Biochemist: The target is a DNA-binding protein from Alphaproteobacteria.

Target sequence: MCQIFAGQDPDRYESHTRRLRLNGQSTSIRLENSFWEIIDELAEKEGVSSPVFISTLHSEVLELRGEVPNFTSLLRCACLIHMDQSGAPSAKPVTAFGSERIHL

Starting binder: SNRSPEEDAAYTAEMIARLRAVIELAQEGREEEASKANIRLEIDVVQNKSKATVEAVAEQLEEEEELLTPDQLFFKKMLENMIEDMN

This is the structural model for those sequences.
């Protein structure tokens, strides 16, 4: 029996911690490896490093909301929203503004 | 969460009903609809940050594990990680 969905790399479902400087503070973020891959992909599309992509997102949320509670959940949501938008051929003319996609 | 316990319980019941609907779509062979509904369910559960909701949905996924798609197995693992982080 073929293991079509078992995955050859169990690290795909594991979490990995990255240390980042966010708003002048050293912060550790633990996130699923699949989501790190999406973040790295998004950063590449924006032409920036992943630390720059993440710190920019953090700063934008801080400016908009005055605080950033549970940034890890925000990152998970951003990845899932990206997956939702990428997975559907869409006939809809409306594009959400970037800030709406990351609404906490 | 800023929800009352009654609102939180009602939200949790809604999430479980949506999970069952996703599983049913997949069993009917409507894989694109199931996949899209699953991602949207994941987003709503993650955005709520309610430990009770996360635990209930994870428990339901465990009870139905033999029927889960690979996307839903990932969903279960993600919720397990979130529960660990909340403890």
């Amino acid at each position: 029996m073929c293991q079509i969905f078992a995955g050859q790399d169990p690290d795909r479902y594991e979490s990995h911690t990255r240390r980042l400087r966010l708003n002048g503070q050293s912060t550790s973020i633990r996130l699923e490896n699949s989501f790190w891959e999406i973040i790295d992909e998004l950063a590449e599309k924006e032409g920036v490093s992943s630390p720059v992509f993440i710190s920019t997102l953090h700063s934008e949320v801080l400016e908009l909301r005055g605080e950033v509670p549970n940034f890890t959940s925000l990152l998970r949501c951003a990845c899932l929203i990206h997956m939702d938008q990428s997975g559907a051929p869409s006939a809809k003319p409306v594009t959400a503004f970037g800030s709406e996609r990351i609404h906490l | 969460s800023n929800r009352s316990p009654e609102e939180d319980a009602a939200y949790t019941a809604e999430m479980i009903a949506r999970l069952r609907a996703v599983i049913e779509l997949a069993q009917e062979g409507r894989e694109e609809e199931a996949s899209k509904a699953n991602i949207r369910l994941e987003i709503d559960v993650v955005q709520n940050k309610s430990k009770a909701t996360v635990e209930a949905v994870a428990e339901q996924l465990e009870e139905e594990e033999e029927l889960l798609t690979p996307d839903q197995l990932f969903f279960k693992k993600m919720l397990e990680n979130m529960i660990e982080d909340m403890n």

Structural biologist: Every structure and binding outcome here is predicted, not measured.

Biochemist: What happens with K49R, P70T and D85G in the binder?

Structural biologist: Predicted binding is greatly reduced, and no reliable complex emerges. Loop residue K49 only grazes target N70, and P70 in helix 4 has no stable partner. D85, also in helix 4, forms salt bridges with target R30 and R76. Glycine cannot, and it destabilizes helices, making it the likeliest cause of the three.

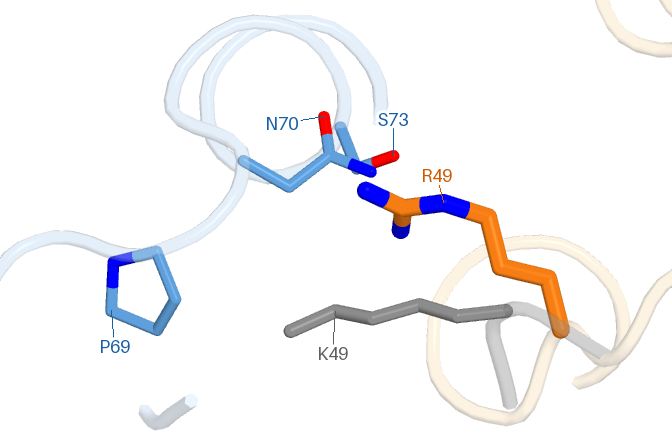
K49R laid onto the earlier pose near target P69, N70 and S73, with the old side chain gray, the new orange and target residues blue. The close-ups each come from a single predicted structure, whose polar contacts are dashed; a bond that most other predictions lack is treated as absent in the text.

Biochemist: What about K36I, in helix 2?

Structural biologist: It reduces predicted binding. Lysine brushes target D84 and A88, isoleucine only D84. A positive charge probably suits that acidic neighbor better.

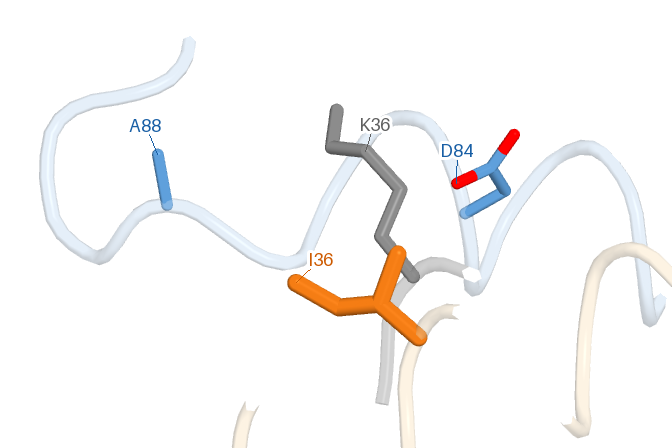
K36I beside target D84 and A88.

Biochemist: And A13E with E42M?

Structural biologist: Predicted binding is improved, so both are carried forward. Position 13, in helix 1, makes no consistent contact either way. Position 42, in helix 2, lies against target L80 before and after. Methionine plausibly suits leucine better than a charged glutamate does, though its effect isn't isolated.

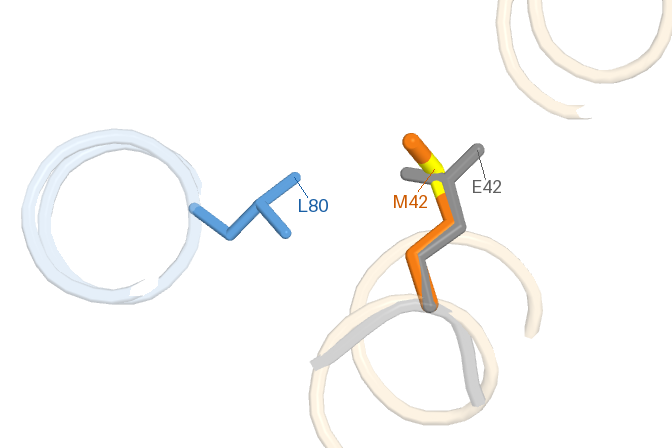
E42M beside target L80.

Biochemist: How do E32L, F74S and E84T fare?

Structural biologist: Predicted binding is sharply reduced, with no dependable placement. Binder E32, in helix 2, merely skims target A88. In helix 4, however, F74 nestles among target F5, Y13, E32, S34 and F35, and E84 pairs with target R30. Losing the ring, the charge or both could explain it.

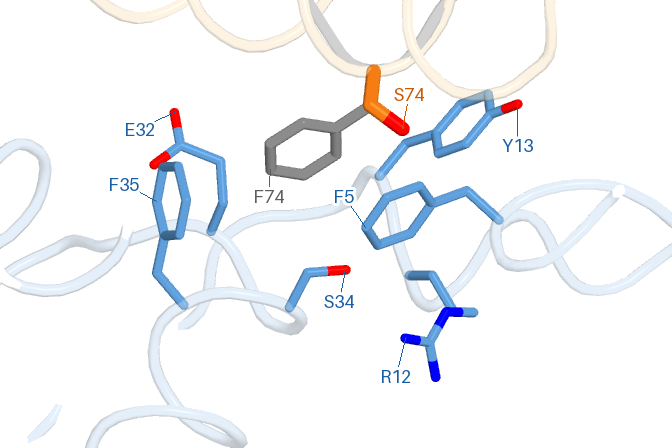
F74S laid onto the earlier pose, near target F5, Y13 and F35.

Biochemist: What of I39V, R40T and F74H?

Structural biologist: Predicted binding is greatly reduced, and the pose is uncertain. In helix 2, I39 rests on target M83 and D84, while R40 forms a salt bridge with D84. Valine is shorter, threonine uncharged, and histidine more polar than F74, so each could contribute.

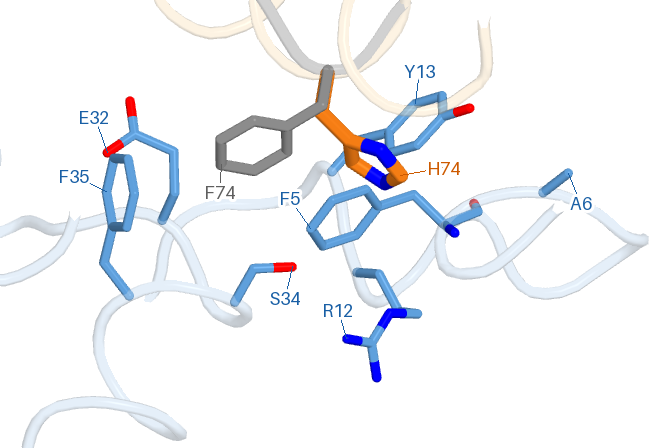
F74H laid onto the earlier pose, near target F5, Y13 and F35.

Biochemist: Suppose F74H comes with P70E?

Structural biologist: Predicted binding is reduced. Of F74's partners, histidine keeps only target Y13. P70, which meets target Q3 and F5 in the best design so far, becomes a glutamate that just grazes G7 and Y13. Both changes appear to cost nonpolar contact.

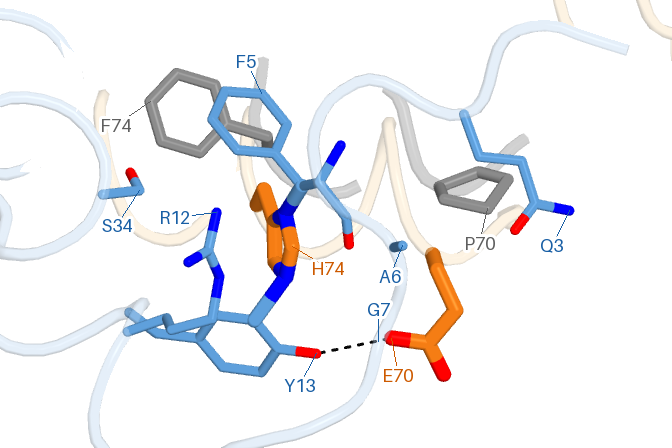
F74H and P70E near target Q3, F5 and Y13.

Biochemist: What does E84Q do alone?

Structural biologist: It reduces predicted binding. The salt bridge to R30, on a target strand, fades to a faint contact, and the binder shifts. Glutamine is similar in size but neutral, so the charge seems to matter.

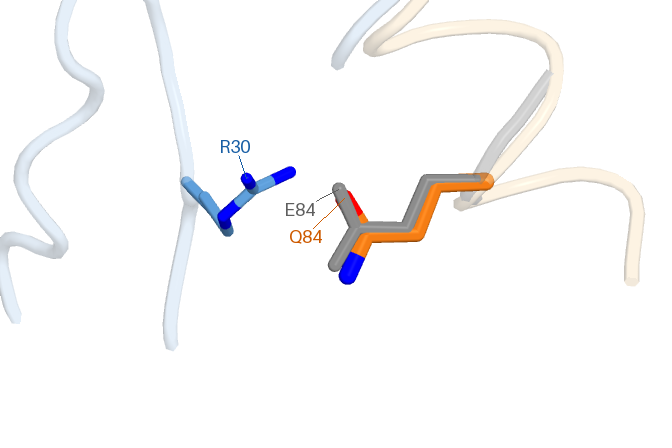
E84Q near target R30, with the old binder laid onto the new pose.

Biochemist: How about S35A, V46T and V54L?

Structural biologist: Predicted binding is improved, making this the best design so far. In helix 2, position 35 trades a glancing contact with target P89 for packing against I4, which suits nonpolar alanine. Position 46 keeps target C77 and exchanges S73 for R76. Position 54, in helix 3, has no regular target partner either way. Binder D71 also gains contact with target Q3 and I4, including a hydrogen bond to I4's backbone. Engaging that N-terminal loop may help, but no single change can be credited.

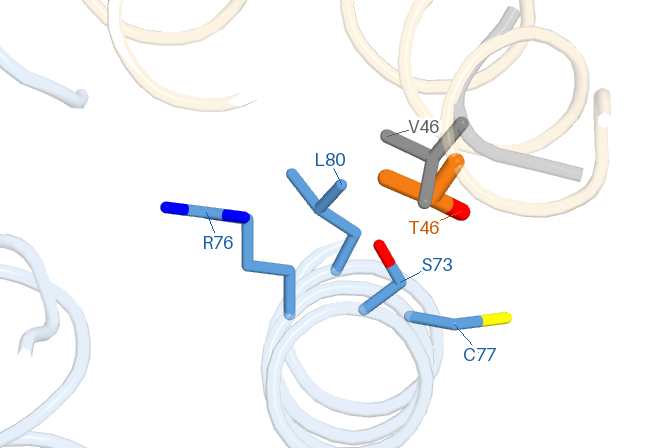
V46T beside target S73, R76, C77 and L80.

Biochemist: And K36G with T46S?

Structural biologist: The pair reduces predicted binding. K36 by now has a salt bridge and a backbone hydrogen bond to target D84, and glycine loses both. Serine, lacking threonine's methyl, only skims target S73, C77 and L80. Binder R40 also loses packing against D84, though A35 gains target C2. The smaller side chains probably grip the target helix less well.

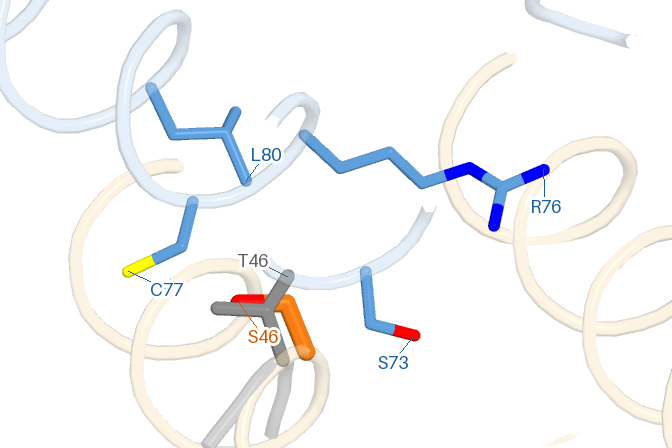
T46S beside target S73, R76, C77 and L80.

Biochemist: What about K36R?

Structural biologist: Predicted binding is essentially unchanged, and lysine stays. Arginine gives up the bonds to target D84 and only brushes it and G87. Considering isoleucine and glycine too, a nearby positive charge may matter more than those particular bonds.

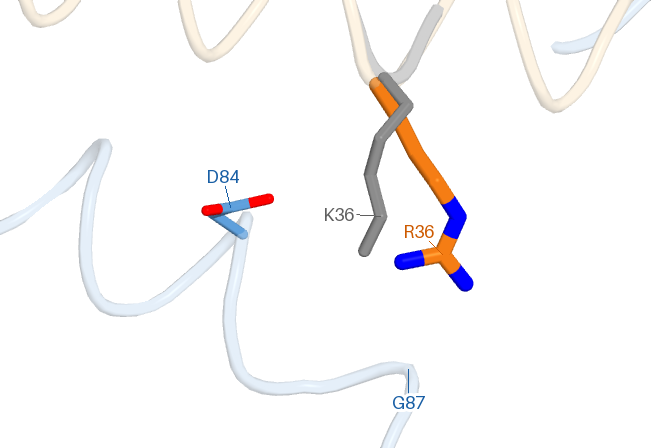
K36R near target D84 and G87.

Biochemist: What comes of A35I, P70V and F74N?

Structural biologist: Predicted binding is heavily reduced. The binder shifts, and position 35 leaves target I4 for P89. Position 70 exchanges target Q3, A6 and a hydrogen bond with Y13 for R12. Asparagine at 74 retains only target Y13 and E32. Binder I39, M42 and D71 also lose contacts with the N-terminal loop, possibly through added bulk at 35 or the missing ring.

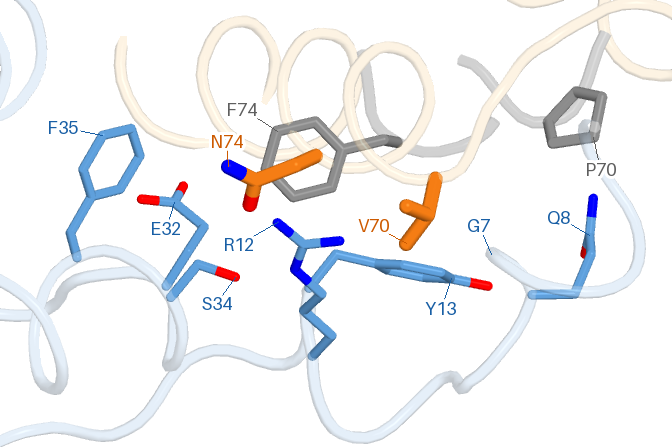
F74N and P70V near target R12, Y13 and E32.

Biochemist: And E31D with Q47M, both in helix 2?

Structural biologist: Predicted binding is reduced. The shorter aspartate loses a light touch on target M1, and methionine meets target C77 less closely than glutamine does. Either loss might be responsible.

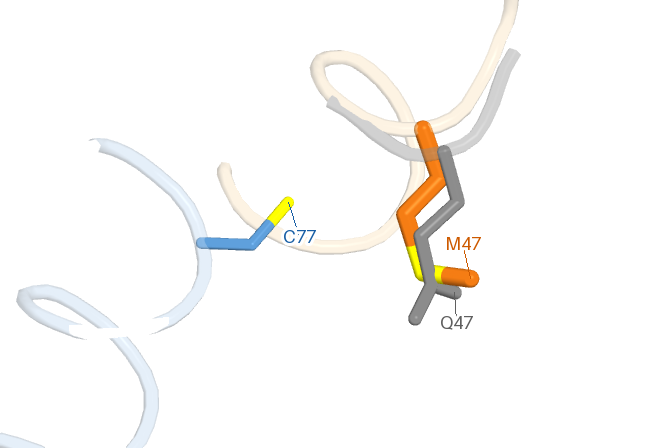
Q47M beside target C77.

Biochemist: How does N38Q do, in the same helix?

Structural biologist: It improves predicted binding and is kept. Asparagine has no lasting contact, whereas the longer glutamine just reaches target F5. Meanwhile binder K36 loses its salt bridge to target D84, and P70 its packing against target Q3. The contacts don't explain the gain, although glutamine's greater helix preference might.

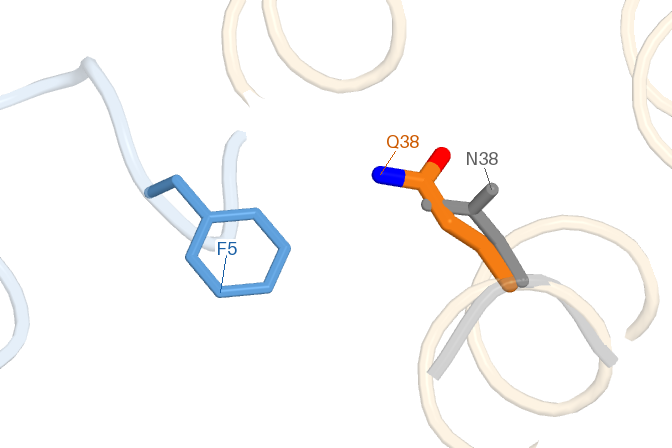
N38Q near target F5.

Biochemist: What about P70N?

Structural biologist: Predicted binding is about the same, so proline remains. Its light contacts with target Q3, A6 and Y13 give way to backbone and side-chain hydrogen bonds with Y13. These may simply replace bonds to water.

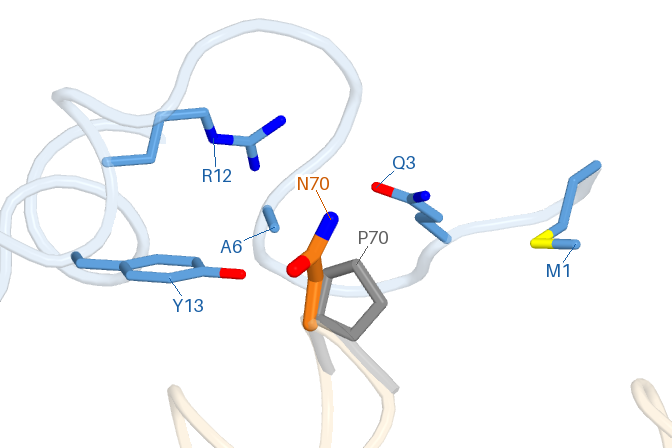
P70N near target Q3, A6 and Y13.

Biochemist: And M82G, in helix 4?

Structural biologist: That reduces predicted binding. Methionine lies against target R76, which glycine hardly reaches, and binder T46 slips from R76 to S73. Lost packing and a floppier helix are both plausible causes.

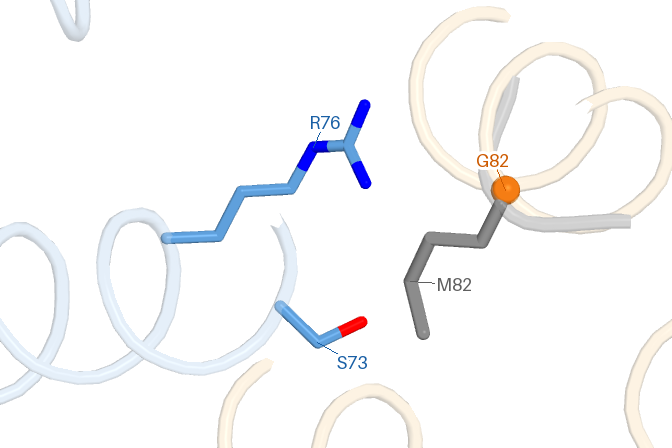
M82G near target S73 and R76.

Biochemist: What happens with E31I, I39L and F74N?

Structural biologist: Predicted binding is greatly reduced. E31, which now touches target M1 and hydrogen-bonds to its backbone, loses both as isoleucine. Leucine at 39 keeps target M83 and D84 but swaps I4 for F5 and L80. Asparagine at 74 holds only target Y13, and binder D71 loses target Q3 and its backbone hydrogen bonds to I4 and F5. The loop appears to lose several supports together.

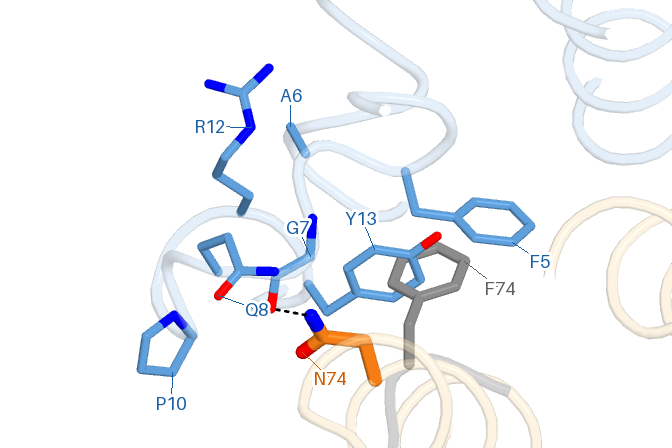
F74N near target F5, R12 and Y13.

Biochemist: Which design is best overall?

Structural biologist: The one carrying A13E, S35A, N38Q, E42M, V46T and V54L. Its predicted binding is greatly improved over the start, with a confidently modelled interface.

Final binder: SNRSPEEDAAYTEEMIARLRAVIELAQEGREEEAAKAQIRLMIDVTQNKSKATLEAVAEQLEEEEELLTPDQLFFKKMLENMIEDMN

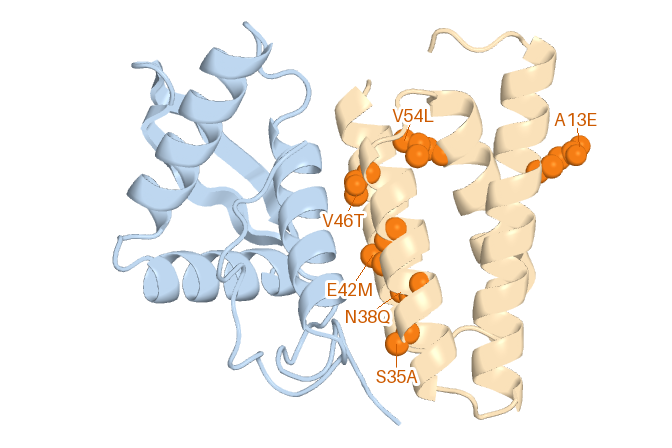
The whole final complex, target pale blue and binder pale orange, with side chains that differ from the start as orange spheres.

Biochemist: So what does this target want from a binder?

Structural biologist: The predictions favor nonpolar packing bordered by complementary charges. In binder helix 2, hydrophobic I39, M42 and I43 cover target L80, I81 and M83, T46 and Q47 meet C77, and positive side chains at 36 and 40 suit target D84. Small A35, with E31 and D71 bonding to backbone, holds the target's N-terminal loop.

In helix 4, they favor aromatic F74 among target F5, Y13 and F35, methionines at 78 and 82 against target R76, and polar N81 bonding to target E32. Acids at 84 and 85 suit the target's arginines, though only D85 retains a steady salt bridge in the final model.

They argue against neutralizing those charges, placing glycine at helical contacts, or making position 74 small or polar. Every variant replacing F74 has reduced predicted binding, although each also carries other changes.